A minibinder against a DUF4376 protein from Massilia

The target is a DUF4376 domain-containing protein from an unclassified Massilia bacterium, possibly one domain of a longer chain. Its site is mostly helical and centers on an alanine-rich stretch near the C-terminus.

Target sequence: MQFYRLRDGTLPNVHEIRQQNPGIGIPDTPDDLSMYGYEPFLDSSAPAVGEGQSVVRRAPKRSAQGVWDWTWDIVERSEQEIEAEECAREEAKREVAKAARAARVAGIQVTTKAGNAYDGDEVSQGRMARAIVALQAAGVPSVRWVLADNSVISATVADLAEALALAGAAQAAMWVIQP

Starting binder sequence: SILESVMLVSEWQNAVEEYHDSAESGDADEERLKELKKEAKELFSKIRKFFDNEQLKAFEKALKNL

Co-folded model of the target and the binder:
């Protein structure tokens, strides 16, 4: 149970009032503390508001019976505030969908006709593309490569090119917008 | 050549990716989306000769998503 302290507008409970007035026998449910500068405070809940409205809590006001309660202003949210919230919500949905697709892409594995299973995530695709360019430029037929199962092979340009193409297709198949 | 297939798949992937980026953002018109879908299908017809039927399943799945 709270009270309004007339002297300073603070909102003490009965325990706090006892501390402020040592030597006075204040019961747990006091009827009248006005002689000590305290009046009842209701602490009512905020009123319900419609869509597009907010409530702002204002200073307490005294009734004719010496009972205090919050006052409330009902305000309209601006068109700019509503539009900004909608834009933020749509942007968050797009970010969730992008993160979900990225997670599926990270797990891509592809198998070539030679039976080699490659990691096909975006980093691995970049490594394959760079390896193909380097092997072609150097005239070297193959390079050591760690497969998805951590085995090591001598990967040819043809096998890497096949894996890269298949990984690209798998990634394109995972382009889905999800909530 | 196998390098030709890598080039074709790269072009195909760019078309598919642009389709989804445009459709997701909502700022592309229906004419552009139809053009991208047609381009992806045309590139696929050139790609299919480099791969067997099992390998083509990923390409076909990606086209179904357009």
């Amino acid at each position: 149970m709270q009270f309004y302290r007339l002297r300073d507008g603070t909102l003490p409970n009965v325990h706090e009032i006892r501390q402020q007035n040592p030597g006075i026998g204040i019961p747990d449910t006091p009827d009248d503390l006005s002689m000590y500068g305290y009046e009842p405070f209701l602490d009512s809940s905020a009123p319900a508001v419609g869509e597009g409205q907010s409530v702002v809590r204002r200073a307490p006001k005294r009734s004719a019976q010496g009972v205090w309660d919050w006052t409330w202003d009902i305000v309209e949210r601006s068109e700019q505030e509503i539009e900004a919230e909608e834009c933020a919500r749509e942007e968050a949905k797009r970010e969730v969908a992008k993160a979900a697709r990225a997670a599926r892409v990270a797990g891509i594995q592809v198998t070539t006709k030679a039976g080699n299973a490659y990691d096909g995530d975006e980093v691995s695709q970049g490594r394959m593309a760079r390896a193909i360019v380097a092997l072609q430029a150097a005239g070297v037929p193959s390079v050591r490569w760690v497969l998805a199962d951590n085995s090591v092979i001598s990967a040819t340009v043809a096998d890497l090119a096949e894996a890269l193409a298949l990984a690209g297709a798998a990634q394109a198949a995972m382009w889905v917008i999800q909530p | 050549s196998i390098l030709e297939s890598v080039m074709l798949v790269s072009e195909w992937q760019n078309a598919v990716e642009e389709y989804h980026d445009s459709a997701e953002s909502g700022d592309a018109d229906e004419e552009r989306l139809k053009e991208l879908k047609k381009e992806a299908k045309e590139l696929f017809s050139k790609i299919r000769k480099f791969f067997d039927n099992e390998q083509l399943k990923a390409f076909e799945k990606a086209l179904k998503n357009l």

Every structure here is modelled, and each effect on binding comes from calculation, not experiment. Each variant is made from, and compared with, the best binder so far, the working design. The binder has 66 residues, so all residues numbered above 100 are the target's.

The starting binder has three helices. Its first runs along the target from Ala158 to Trp175, while its third, helped by Phe51 in the preceding loop, covers Lys113, Glu162, Leu166 and the alanines beyond.

With A58N, in the third helix, computed binding goes up. The binder's alanine touched only the target's Ala169, whereas asparagine also reaches Ala170 and Ala173, so a modestly longer side chain seems to cover this flat patch better. Elsewhere, Glu17 gains a hydrogen bond to Trp175 as Asp21 loosens from it. Asn58 joins the working design.

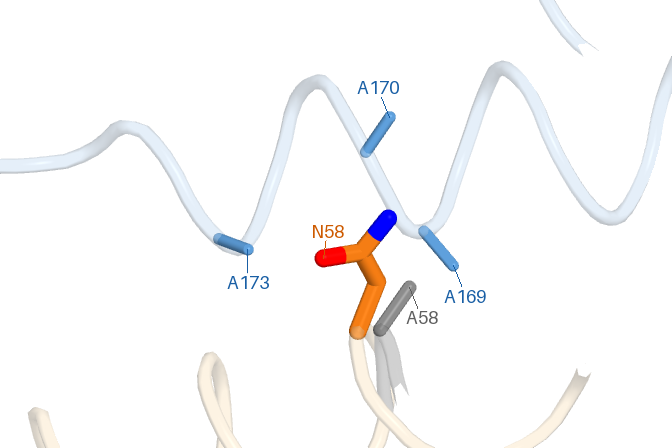
A58N beside the target's Ala169, Ala170 and Ala173, with the old side chain gray, the new one orange and target residues blue. The close-ups each come from a single predicted structure, whose polar contacts are dashed; some don't hold up in repeat predictions, and the text doesn't count them.

V16A with Q55M has a strongly negative predicted effect, and no reliable bound arrangement emerges. Val16 only grazed the target's Ala172, but Gln55 lay against Lys113 and Leu166 and hydrogen-bonded to Glu162. Methionine cannot make that bond, a plausible cause, though the two mutations are not separated.

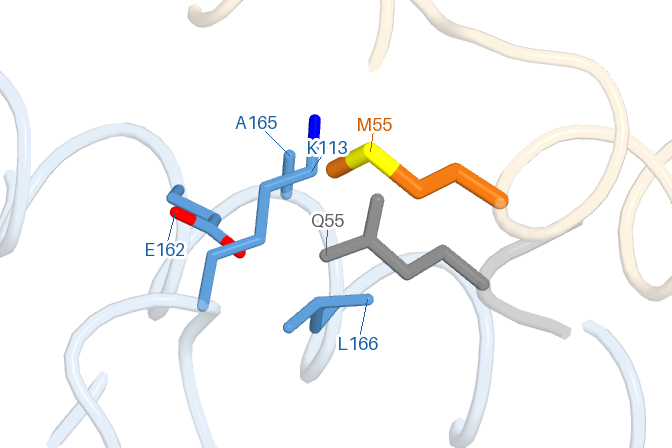
Q55M with the target's Lys113, Glu162, Ala165 and Leu166.

The pair W12F and E54A is expected to enhance affinity. In the first helix, tryptophan touched the target's Ala169 and Ala172, and phenylalanine keeps only Ala172. Val6 now reaches Leu164 and Val9 reaches Gly168, although Glu17 loses its hydrogen bond. The smaller ring may let the helix settle closer, but position 54, without lasting target contact in either form, could also contribute. Both mutations are kept.

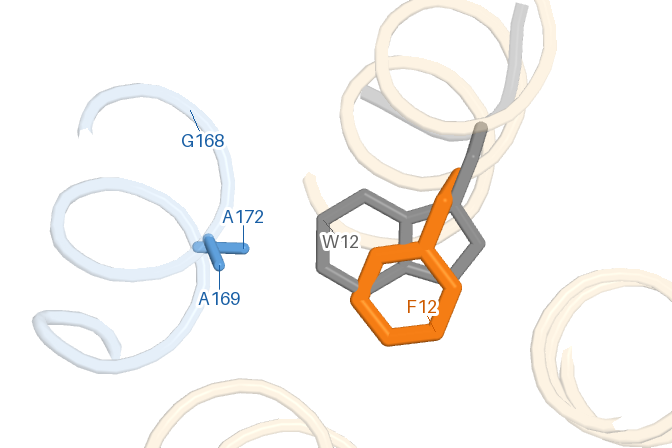
W12F with the target's Gly168, Ala169 and Ala172.

Computed binding goes down sharply for V6D, F51L and N65Q together, and the binder's placement becomes uncertain. Val6 sat on the target's Ala161 and Leu164, a poor environment for a carboxylate. Phe51 covered Ala165 and Leu166, and Asn65 lay against Trp175, hydrogen-bonding to its backbone. Any of the three changes could be responsible.

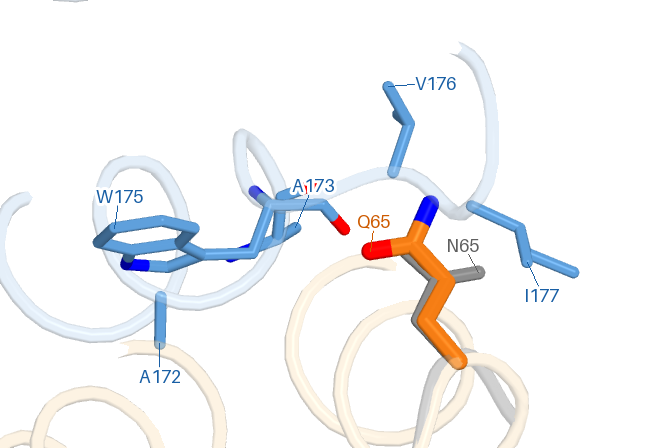
N65Q laid onto the earlier design's pose, near the target's Ala172, Ala173 and Trp175 to Ile177.

D21E, E35A and S45E leave computed binding essentially unchanged. The longer Glu21 rests against the target's Trp175, which aspartate only brushed, while the other two positions, in the second helix, stay clear of the target. None is retained.

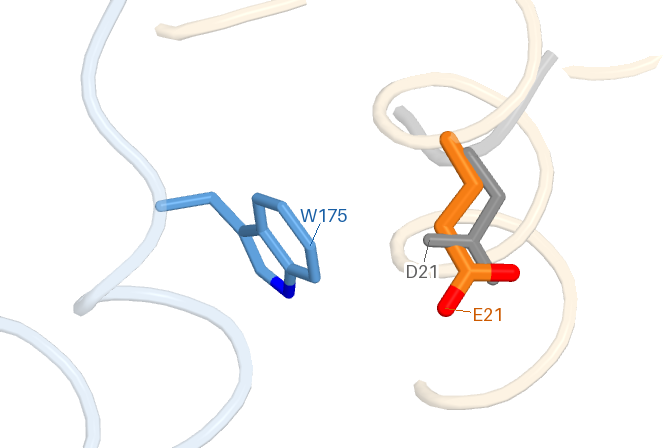
D21E beside the target's Trp175.

For E31A with K34E, the predicted effect is neutral. Neither second-helix position engages the target before or after, and the working design stands.

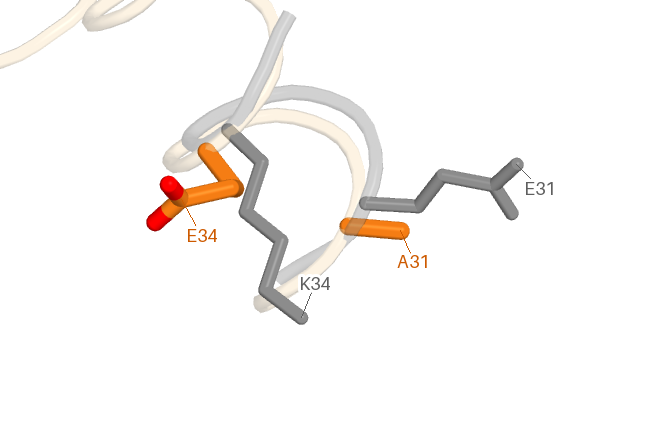
E31A and K34E, with no target residue close enough to draw.

Combining F51L, N58F and A62K is expected to reduce affinity greatly, and the model finds no convincing complex. The binder's Asn58 and Ala62 lay directly on the target's alanines from Ala169 to Ala173, where a ring and a long charged chain may not fit. Losing the Phe51 ring from Ala165 and Leu166 is another possible cause.

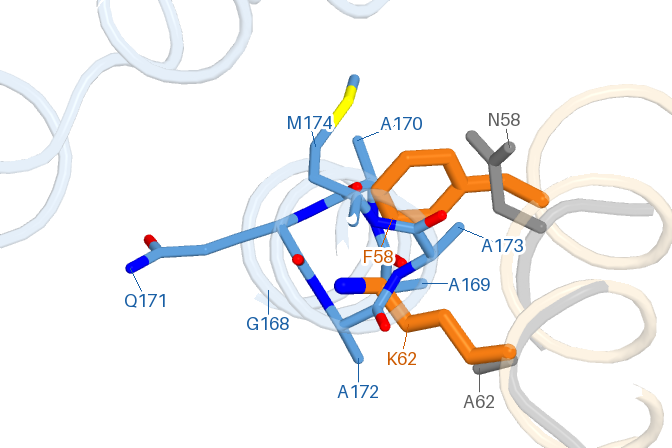
N58F and A62K laid onto the earlier design's pose, along the target's Gly168 to Met174.

The predicted effect of H20F, F51T and F59R is severely negative, again without a dependable docking. His20 touched the target's Trp175, Phe51 touched Ala165 and Leu166, and Phe59 touched Ala169. Trading both phenylalanines for polar residues probably undermines a nonpolar patch, and arginine has no charge partner on Ala169. The share owed to H20F is unknown.

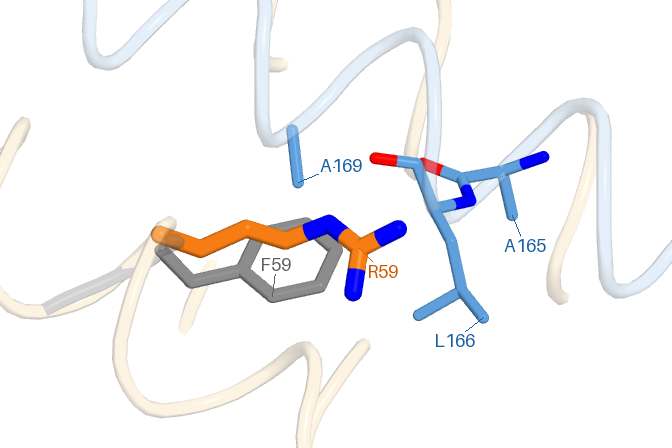
F59R laid onto the earlier design's pose, near the target's Ala165, Leu166 and Ala169.

With I2M, F59L and A62I, computed binding falls steeply. Met2 keeps the target's Ala161 and Glu162 but gives up Ala158, while Leu59 and Ile62 touch the same alanines as their predecessors. New contacts appear elsewhere, yet Asn58 comes off Ala169 and Ala170, and Gln55 off Lys113. One reading is that the bulkier Ile62 props the third helix away from the target.

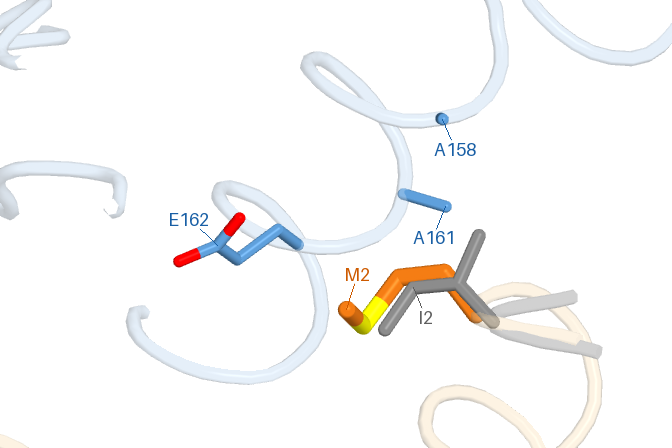
I2M with the target's Ala158, Ala161 and Glu162.

F50Q, A62Y and N65M together bring a large drop in computed binding and leave the binding mode unresolved. Phe50 barely reached the target's Lys113. Tyrosine needs far more room than Ala62 occupied against Ala172 and Ala173, and methionine lacks the amide with which Asn65 bonded to the backbone of Trp175. Crowding at position 62 would fit the other substitutions there, though none comes alone.

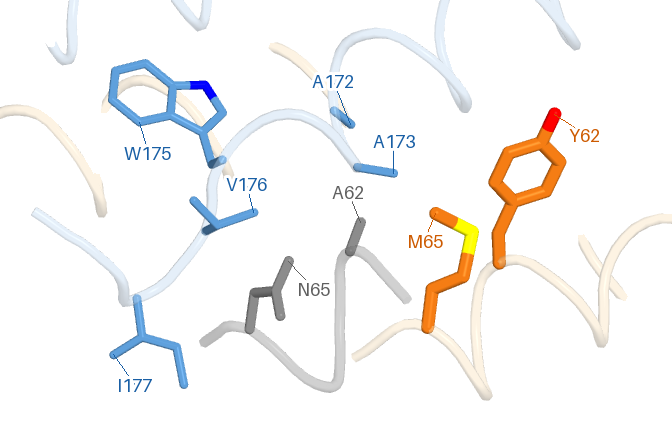
A62Y and N65M laid onto the earlier design's pose, near the target's Ala172, Ala173 and Trp175 to Ile177.

For M7P, E11R and K41E, the predicted effect is positive. None of these binder positions holds a steady target contact before or after, and Val6 even lets go of Leu164, so the contacts do not explain the gain. Proline usually disturbs a helix and might reshape the start of this one, but that is conjecture. All three enter the working design.

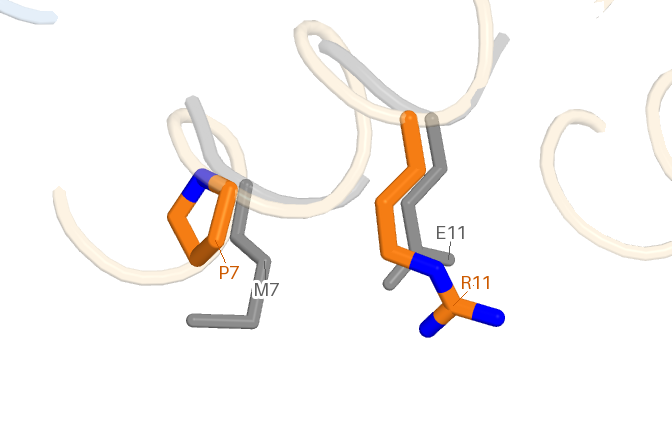
M7P and E11R, with no target residue close enough to draw.

V9E with F59Y is expected to reduce affinity substantially, and the binder no longer finds a well-defined position. Val9 lay on the target's Ala165 and Gly168, and Phe59 on Ala169. Both mutations bring polar oxygens to a surface whose side chains cannot pair with them, which likely makes burial costly.

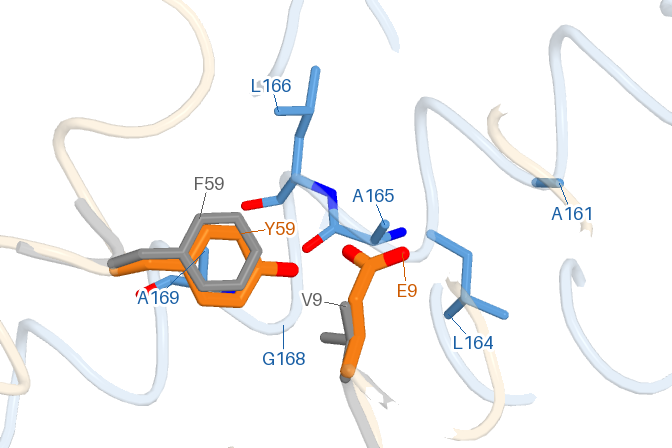
V9E and F59Y laid onto the earlier design's pose, near the target's Ala161, Leu164 to Leu166, Gly168 and Ala169.

Computed binding goes far down with S5F and V9Y. Where serine skimmed the target's Ala165, Phe5 spreads over Ala161, Leu164 and Ala165. Tyr9 leaves Ala165, touches Leu164 and Gly168, and hydrogen-bonds to Gln125. Meanwhile Ile2 loses Ala158 and Glu162, and Leu3 moves from Val157 to Val133. The rings appear to displace the first helix, and the new contacts do not compensate.

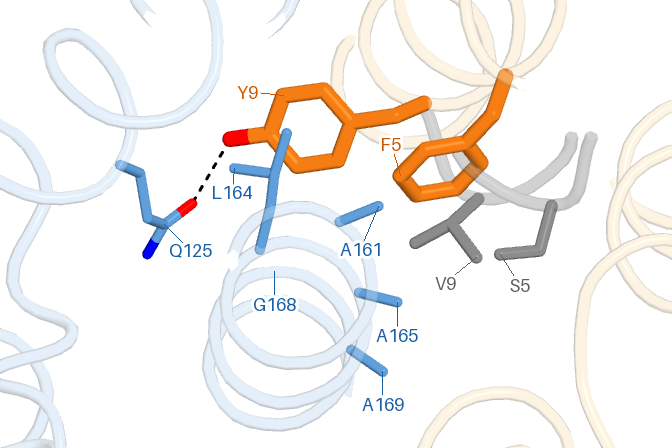
S5F and V9Y with the target's Gln125, Ala161, Leu164, Ala165, Gly168 and Ala169.

I2N with V6Y has a negative predicted effect. Tyr6 extends beyond valine's contact with the target's Ala161 to Ile132 and Leu164, but Asn2 abandons the hold isoleucine had on Ala158, Ala161 and Glu162. Losing that hydrophobic anchor may outweigh anything the ring adds.

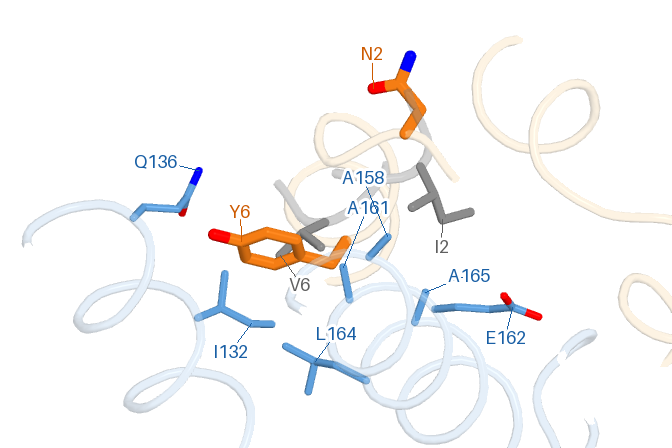
V6Y and I2N with the target's Ile132, Gln136, Ala158, Ala161, Glu162, Leu164 and Ala165.

S5K and Q55D are expected to reduce affinity by a wide margin. Lys5 makes no lasting contact in place of serine's light touch on the target's Ala165. Asp55 keeps Leu166 but loses Lys113, and it replaces the hydrogen bond to Glu162 with a nearby like charge. Repulsion is the likeliest explanation, especially as Ile2 also withdraws from Glu162.

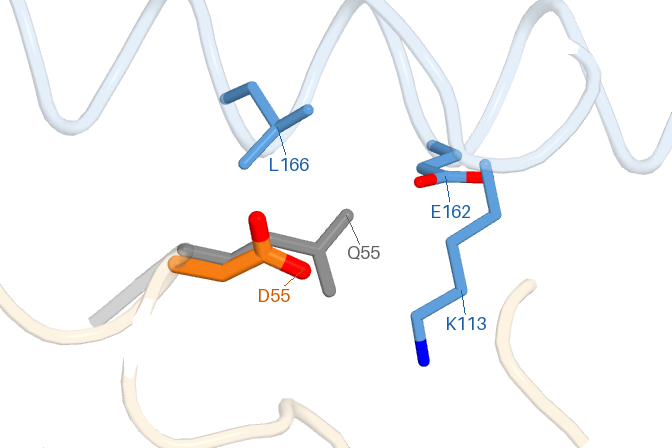
Q55D with the target's Lys113, Glu162 and Leu166.

D21E on its own makes no appreciable difference to computed binding. Glutamate again makes fuller contact with the target's Trp175, but this seems to be worth little, and Asp21 stays.

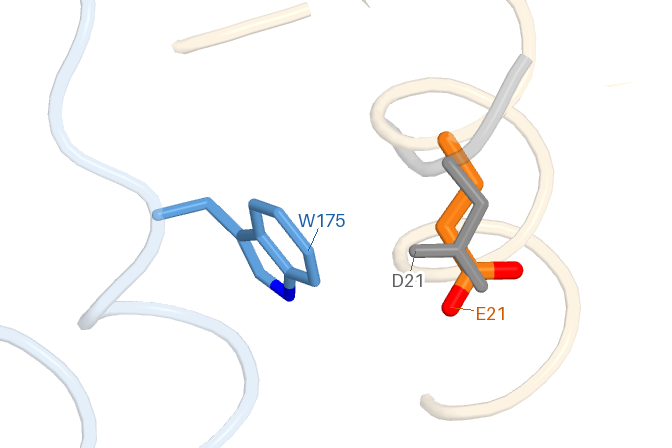
D21E next to the target's Trp175.

With D21E, K46E and K61I, computed binding holds about level. Glu21 meets the target's Trp175, position 46 stays out of the interface, and Ile61 touches Ala173 as lysine did, suggesting that a hydrocarbon chain suffices there. Gln55 slips off Leu166. The variant is not adopted.

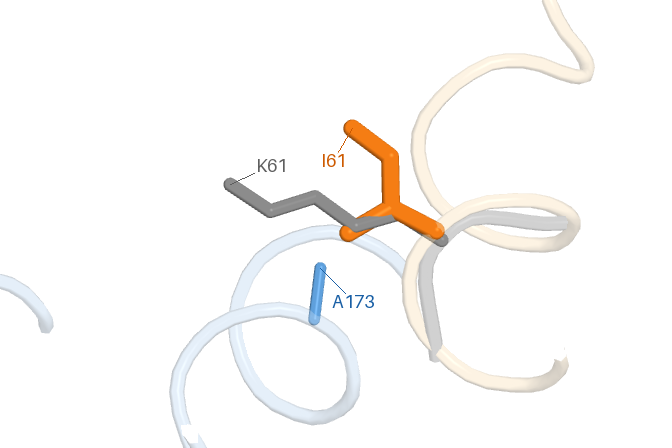
K61I beside the target's Ala173.

The predicted effect of F12M is negligible. Methionine gives up the ring's contact with the target's Ala172, while the binder's Asp52 gains a salt bridge to Lys113. Either these offset each other or the ring's contact matters little. Phe12 remains.

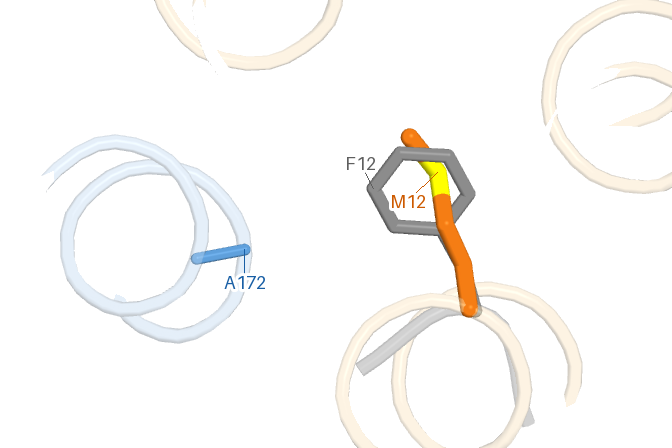
F12M beside the target's Ala172.

The best design overall carries M7P, E11R, W12F, K41E, E54A and A58N. Its computed binding is far above that of the starting binder, and its interface is modelled with confidence.

Final binder sequence: SILESVPLVSRFQNAVEEYHDSAESGDADEERLKELKKEAEELFSKIRKFFDNAQLKNFEKALKNL

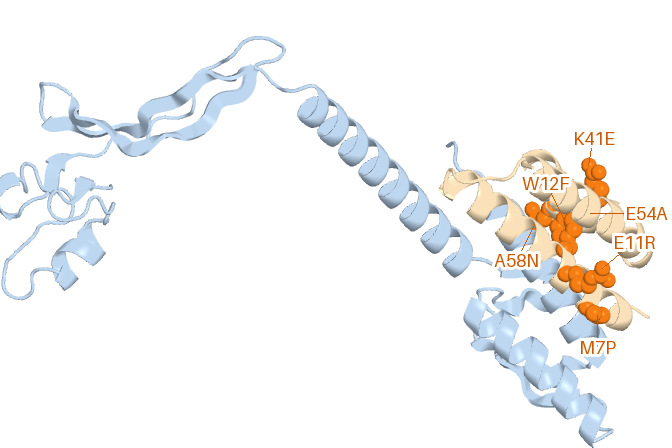
The whole final complex, with the target pale blue, the binder pale orange and side chains that differ from the start as orange spheres.

For this target, the predictions favor close, mostly nonpolar packing along its alanine-rich helix. In the binder's first helix, that means hydrophobic Ile2 and Leu3 around the target's Val157 to Glu162, and compact valines at 6, 9 and 16 over Ala161, Ala165, Gly168 and Ala172. Position 12 does about equally well with phenylalanine or methionine, and may prefer them to tryptophan. Gln13 hydrogen-bonds to Gln125 and Gln171, and His20 meets Trp175.

On the binder's other contact strip, the predictions favor phenylalanines at 51 and 59 over Ala165, Leu166 and Ala169, a neutral hydrogen-bond donor such as Gln55 facing Glu162, asparagine at 58, and a small residue at 62. Asn65 finishes the strip against Val176. Positions 21 and 61 and several on the second helix appear tolerant.

The changes to avoid are charges against the nonpolar face, an acid beside Glu162, large rings at 5 and 9, and bulk at 62. Only the gain at 58 rests on an isolated mutation, so most of these preferences are inferred from combinations, and additional contacts alone do not reliably improve predicted binding.